User: Which surface does this antibody Fv cover on its target, the dihydrolipoyllysine-residue acetyltransferase component of pyruvate dehydrogenase complex?

Target: MSTAISVPDDLWEGDNEGVITAWLVDDGSRVSQGDLIAEVMVEKAQYEIEAPAAGVLSIAKQEDEVVTKGTTIATLEA

Starting design: VH: QVQLQQSGPRLVRPSQTLSLTCAISGDSIDSQISRWSWIRQSPSRGLEWLGRTALHPHPKNYYAVSVKSRITVNPDTSRNQFTLQLNSVTPEDTALYYCARMTISLDHLGGKDYWGQGTLVTVSS VL: QSALTQPASVSGSPGQSITISCTGTSSDVGRFGRVSWYQQHPDKAPKVLLYDVSKRPSGVSSRFSGSKSGNTASLTISGLQAEDQADYHCSSLTRNNVYVFGGGTKLTVL

This is the structural model for those sequences.
Amino acid sequence: MSTAISVPDDLWEGDNEGVITAWLVDDGSRVSQGDLIAEVMVEKAQYEIEAPAAGVLSIAKQEDEVVTKGTTIATLEA
Amino acid sequence: QVQLQQSGPRLVRPSQTLSLTCAISGDSIDSQISRWSWIRQSPSRGLEWLGRTALHPHPKNYYAVSVKSRITVNPDTSRNQFTLQLNSVTPEDTALYYCARMTISLDHLGGKDYWGQGTLVTVSS
Amino acid sequence: QSALTQPASVSGSPGQSITISCTGTSSDVGRFGRVSWYQQHPDKAPKVLLYDVSKRPSGVSSRFSGSKSGNTASLTISGLQAEDQADYHCSSLTRNNVYVFGGGTKLTVL
Repeated sequence: MSTAISVPDDLWEGDNEGVITAWLVDDGSRVSQGDLIAEVMVEKAQYEIEAPAAGVLSIAKQEDEVVTKGTTIATLEA
Repeated sequence: QVQLQQSGPRLVRPSQTLSLTCAISGDSIDSQISRWSWIRQSPSRGLEWLGRTALHPHPKNYYAVSVKSRITVNPDTSRNQFTLQLNSVTPEDTALYYCARMTISLDHLGGKDYWGQGTLVTVSS
Repeated sequence: QSALTQPASVSGSPGQSITISCTGTSSDVGRFGRVSWYQQHPDKAPKVLLYDVSKRPSGVSSRFSGSKSGNTASLTISGLQAEDQADYHCSSLTRNNVYVFGGGTKLTVL
């Protein structure tokens, strides 16, 4: 079973693009629901993304890549 | 440039509430990137991270499991400060308490942390 | 009991290299890249020396380097100097957005 991790539509106000500034968990590591896994900078503000479920993280968008709301940035394999 | 100034009592009796204040200058409690923490240090436990508060994007606090049932960290935007309240203290809460701007990622802060001067709190009857 | 295990003490002579270990679990050091090292001189607050395993803040000497493998992070100090005599603490992000510290290591420069 695979779960897509996407940038939440309500994470920040407006439609600005963000940049992934850090992955907090190594690619291929197992995470628990609620673990901090990534940081996104939007303009001058930092936002944090939590794992929506447990599983093995497979990163799809790298640090310094531009993302928009709804972008799939990683997957979790149960 | 960023300075954290601590205040609060040095002696607290068992079962009472320990309250400490950390005043911020050179940054803002509602910073979009800074996170505000309390840490304590004792000979028996070394350094212990107790919890943090942040107001951006929404007010959110995280607390260490060991103190979660007794701790509250309160931001105060009007005074640009944050407080620690630790309820039902025992002698094992005797420690040197620090406040700090200690974020999850230091890249956005130039790799710099800032710590208060420390407050030695003794819990004794 | 500290969540992360460090040796209680290490020693070295000026000019030598020393390494301090910080061993955690697959739920902290082994999972997250948010591992930091702090230097603390007597009667002073800790100061971040390294963050995110190996990154140095501006103003920190390149003599300080960090790495991690599995559940263990390492701080290496090369070209040891008298001023390096201090306590060294490691920390890691763990589950539920909590941080944990090691028990600390006293470095003596002989």

Advisor: It covers strands and neighbouring loops where hydrophobic residues, including L24, L36, M41 and Y47, lie among the acidic D26, D35, E48 and E50. The heavy chain (HC) mainly meets the strands, and the light chain (LC) the loops. All structures and binding effects here are computed predictions, with no laboratory measurement behind them. Binder residues carry HC or LC, target residues have no prefix, and numbering is sequential along each chain.

User: What does I to T at HC position 33, in CDR-H1, do?

Advisor: It is predicted to be deleterious. HC I33 rests against M41, and with threonine the complex has no reliable arrangement. A smaller, more polar side chain probably suits the methionine less well.

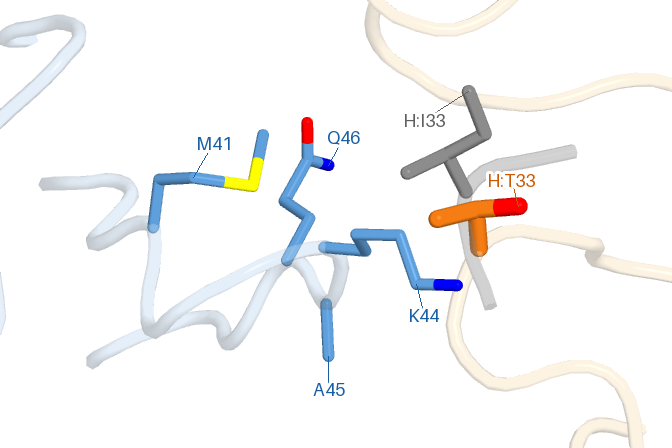
I to T at HC position 33 near M41, K44, A45 and Q46, with the old side chain gray, the new orange and target residues blue. Each close-up shows one of several predicted models, with close polar atoms joined by dashes; some don't hold up in repeat predictions, and the text doesn't count them.

User: How about H to K at HC position 56, in CDR-H2, with S to N at HC position 105, in CDR-H3?

Advisor: This candidate ranks lower. HC H56 lies against A45 and Y47, while HC S105 grazes E39. Losing the ring's packing may matter, but the new placement is uncertain and neither mutation is isolated.

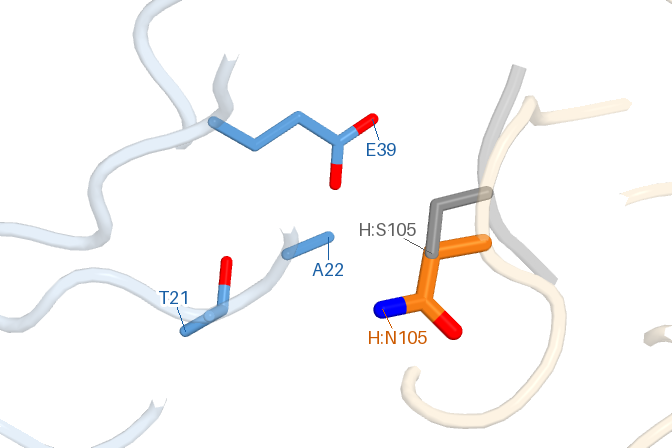
S to N at HC position 105, with T21, A22 and E39.

User: And R to F at HC position 52, in CDR-H2, with N to P at LC position 97, in CDR-L3?

Advisor: The predicted effect is negative, with no dependable docking. HC R52 forms a salt bridge with E48, and LC N97 hydrogen-bonds to the L36 backbone. Phenylalanine lacks the charge and proline cannot donate a hydrogen bond, so either could be responsible.

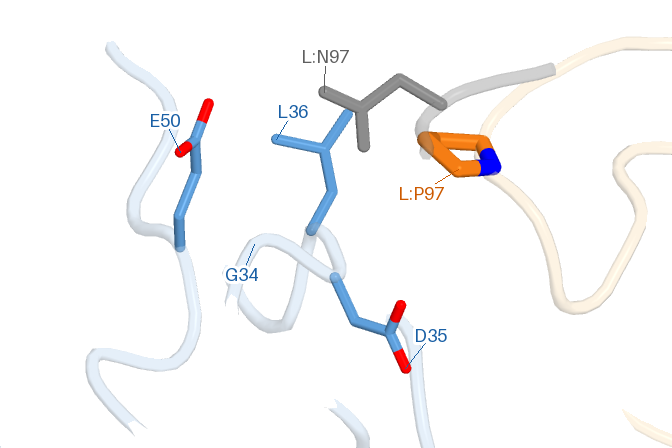
N to P at LC position 97, with G34, D35, L36 and E50.

User: What about F to H at LC position 32, in CDR-L1?

Advisor: It ranks lower. LC F32 sits against V25, whereas histidine leaves the binding geometry unsettled. Its polar ring is plausibly a poorer partner for valine.

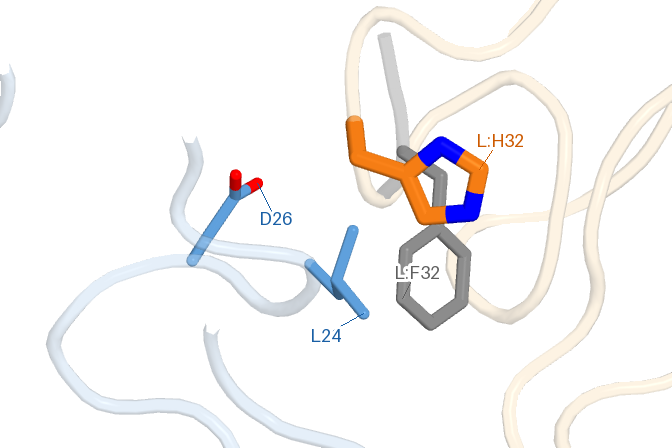
F to H at LC position 32, with L24 and D26, the old binder overlaid on the new pose.

User: And F to L at that position, with K to Q at HC position 60, in CDR-H2?

Advisor: The pair is predicted to be deleterious and yields no trustworthy complex. HC K60 only brushes E50. Leucine keeps the hydrophobicity of LC F32, so the phenyl shape may matter beside V25, although the HC mutation clouds that inference.

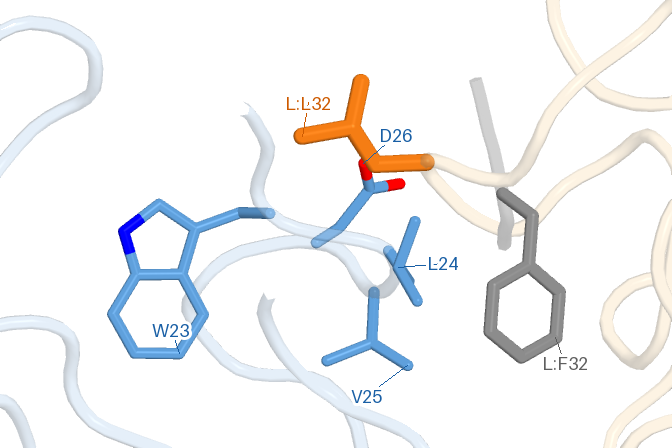
F to L at LC position 32, with W23, L24, V25 and D26, the old binder overlaid on the new pose.

User: What follows from R to Q at HC position 52 with R to K at LC position 34, in CDR-L1?

Advisor: The candidate ranks lower, and its placement is unclear. Glutamine cannot keep the salt bridge to E48, and lysine may not reproduce the packing of LC R34 against L24.

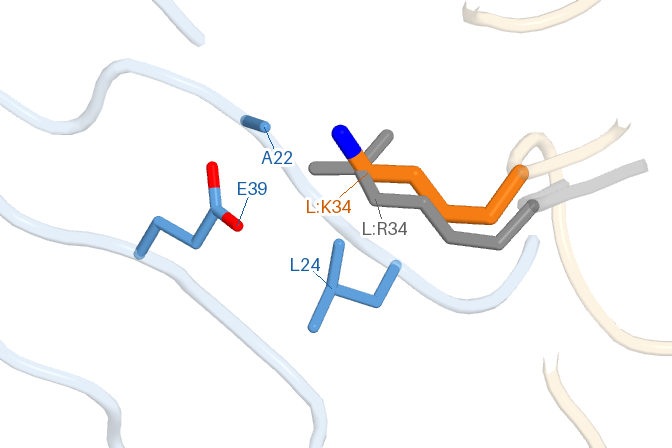
R to K at LC position 34, with A22, L24 and E39.

User: How does R to Q at LC position 95, in CDR-L3, fare?

Advisor: It is predicted to be beneficial, and this candidate replaces the start as the incumbent. Both side chains merely skim S32 and D35, so the contacts do not explain the gain.

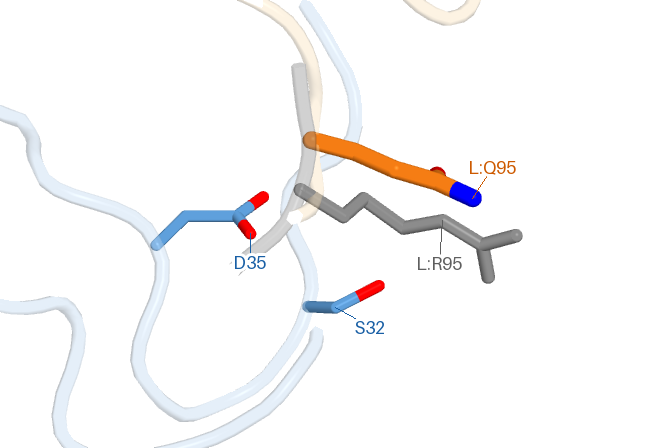
R to Q at LC position 95, with S32 and D35.

User: What about R to D at HC position 52?

Advisor: The predicted effect is strongly negative, and no credible pose emerges. Aspartate removes the positive partner of E48 and may also repel that glutamate.

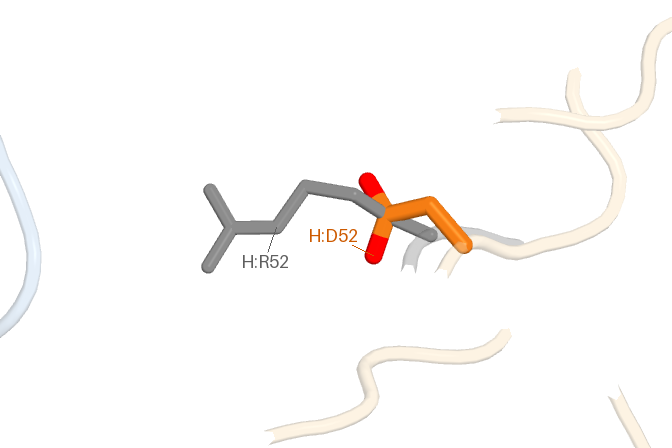
R to D at HC position 52, the old binder overlaid on the new pose, with no target residue near enough to draw.

User: And Q to I at HC position 32, in CDR-H1, with Q to E at LC position 95?

Advisor: This ranks lower than the incumbent. HC I32 keeps the A45 contact and the backbone hydrogen bond with Q46, and adds packing against K44. Elsewhere, HC K60 gains a salt bridge with E50 and HC I104 meets E48, while HC H56 loses Y47. LC E95 still skims S32 and D35. Extra negative charge near D35 could hurt, but the mutations cannot be separated.

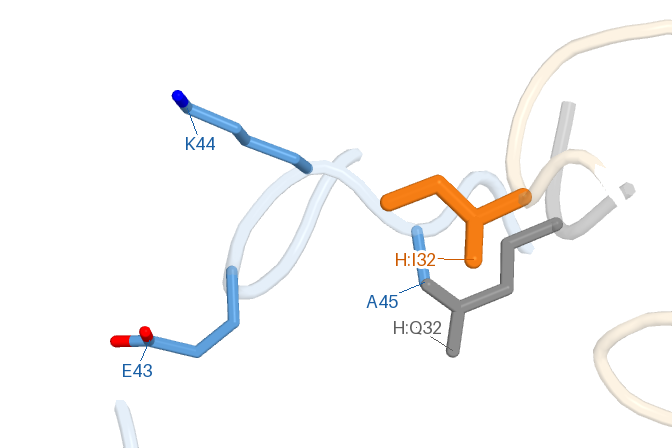
Q to I at HC position 32, with E43, K44 and A45.

User: What does R to P at HC position 52 do?

Advisor: It ranks far lower, without a reliable docked structure. Proline may distort the backbone, but every replacement so far lacks the charge that pairs with E48, suggesting a common cause.

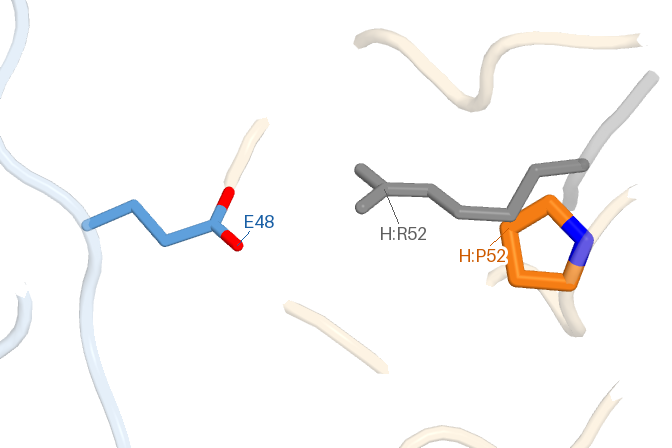
R to P at HC position 52, with E48.

User: How about R to E at LC position 31, in CDR-L1?

Advisor: It is predicted to be strongly deleterious. LC R31 makes a salt bridge with D35, a hydrogen bond to the R30 backbone and a backbone-to-backbone bond with D26. With glutamate the pose is uncertain, plausibly because an acid cannot replace arginine against this acidic patch.

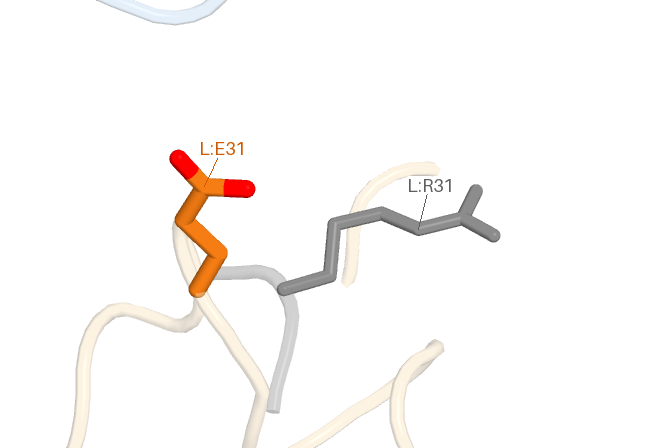
R to E at LC position 31, the old binder overlaid on the new pose, with no target residue near enough to draw.

User: And R to K at HC position 35, in CDR-H1, with T to S at HC position 103, in CDR-H3?

Advisor: The predicted effect is positive, and both mutations join the incumbent. HC position 35 trades a salt bridge with E48 for a hydrogen bond to Q46, while HC position 103 has no persistent target contact either way. HC I33 also gains packing with K44, framework HC Y62 meets L36, and LC R34 bonds to the W23 backbone. The smaller side chains may let the interface settle, but neither earns the credit alone.

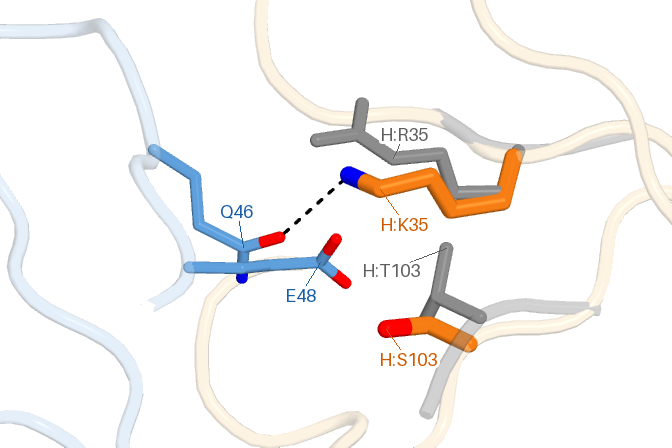
R to K at HC position 35 and T to S at HC position 103, with Q46 and E48.

User: What about Q to D at HC position 32?

Advisor: It ranks lower. Aspartate retains the A45 packing and Q46 backbone bond, but HC K35 loses its bond to Q46. HC I33 shifts from K44 to Q46, and LC L93 gains contact with L24. As isoleucine also appears in a lower-ranked candidate, glutamine may best support the neighbouring contacts.

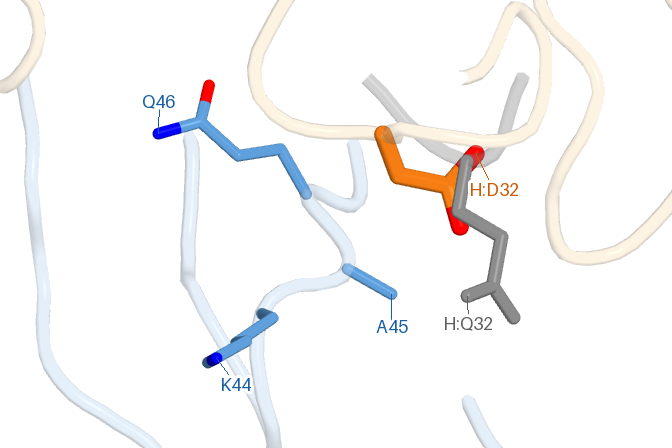
Q to D at HC position 32, with K44, A45 and Q46.

User: And K to H at HC position 35 with R to L at LC position 31?

Advisor: This candidate ranks far lower and cannot be placed with confidence. HC K35's bond to Q46 is at stake, as are LC R31's contacts with V25, D26, R30 and D35. Losing the D35 salt bridge would fit the glutamate result, though histidine may contribute.

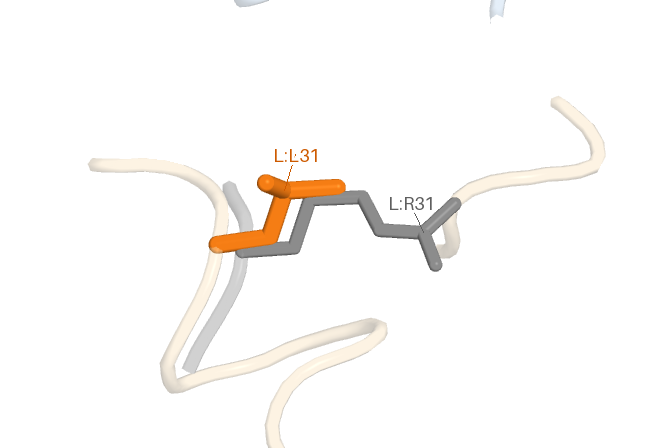
R to L at LC position 31, the old binder overlaid on the new pose, with no target residue near enough to draw.

User: What about H to M at HC position 56 with Q to R at LC position 95?

Advisor: The pair ranks higher and is carried forward. HC H56 touches Y47 and bonds to the Q46 backbone, whereas methionine makes no lasting contact. Instead, HC P57 gains Q46, and HC H58 lies against Y47 and bonds to the L11 backbone. The restored LC R95 grazes D35, as glutamine does, and LC R34 loses its W23 bond. A rearranged CDR-H2 may explain the gain, but the methionine is never assessed alone.

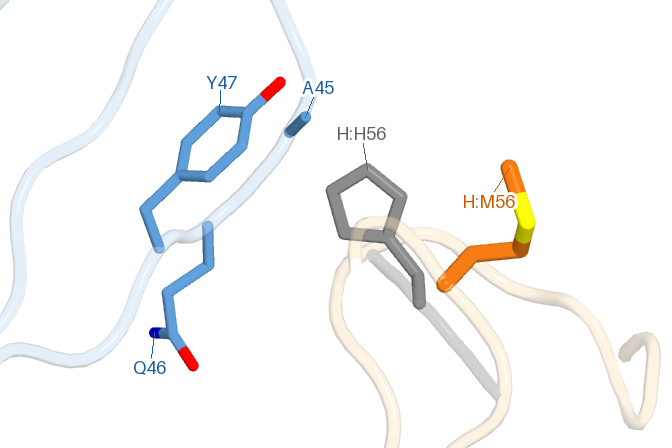
H to M at HC position 56, with A45, Q46 and Y47.

User: Which design is best overall, and what does this target want?

Advisor: The incumbent ranks far higher than the start and has a confidently predicted interface. It differs by HC K35, HC M56 and HC S103.

Its sequence: VH: QVQLQQSGPRLVRPSQTLSLTCAISGDSIDSQISKWSWIRQSPSRGLEWLGRTALMPHPKNYYAVSVKSRITVNPDTSRNQFTLQLNSVTPEDTALYYCARMSISLDHLGGKDYWGQGTLVTVSS VL: QSALTQPASVSGSPGQSITISCTGTSSDVGRFGRVSWYQQHPDKAPKVLLYDVSKRPSGVSSRFSGSKSGNTASLTISGLQAEDQADYHCSSLTRNNVYVFGGGTKLTVL

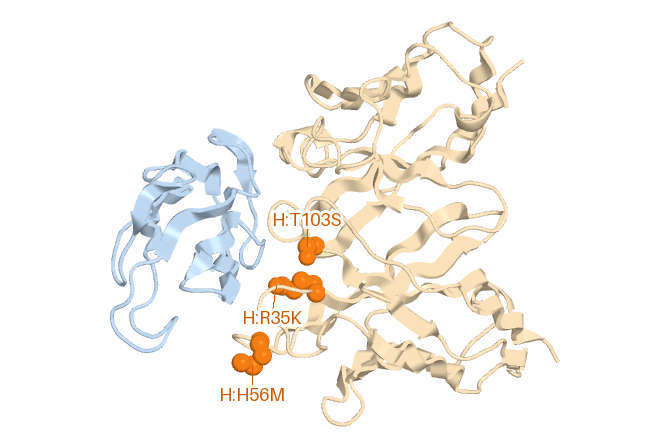
The final complex, target pale blue and binder pale orange, with side chains that differ from the start as orange spheres.

The predictions favor positive side chains facing the target's acids. The best supported are HC R52 at E48 and LC R31 at D35. The final model also pairs HC K60 with E50, LC R34 with E63 and LC K68 with D26.

They also favor hydrophobic or ring-shaped side chains for packing: LC F32 and HC I104 on L24, HC H108 on T21 and M41, and HC P57 and HC H58 on Y47. Hydrogen bonds link HC Q32 and HC K35 to Q46, HC Y62 to E50, HC S105 to E39, and LC N97 to the G34 and L36 backbone.

They disfavor replacing either key arginine, especially with an acid, or with proline at HC position 52, and they argue against more polar residues at HC position 33 and LC position 32.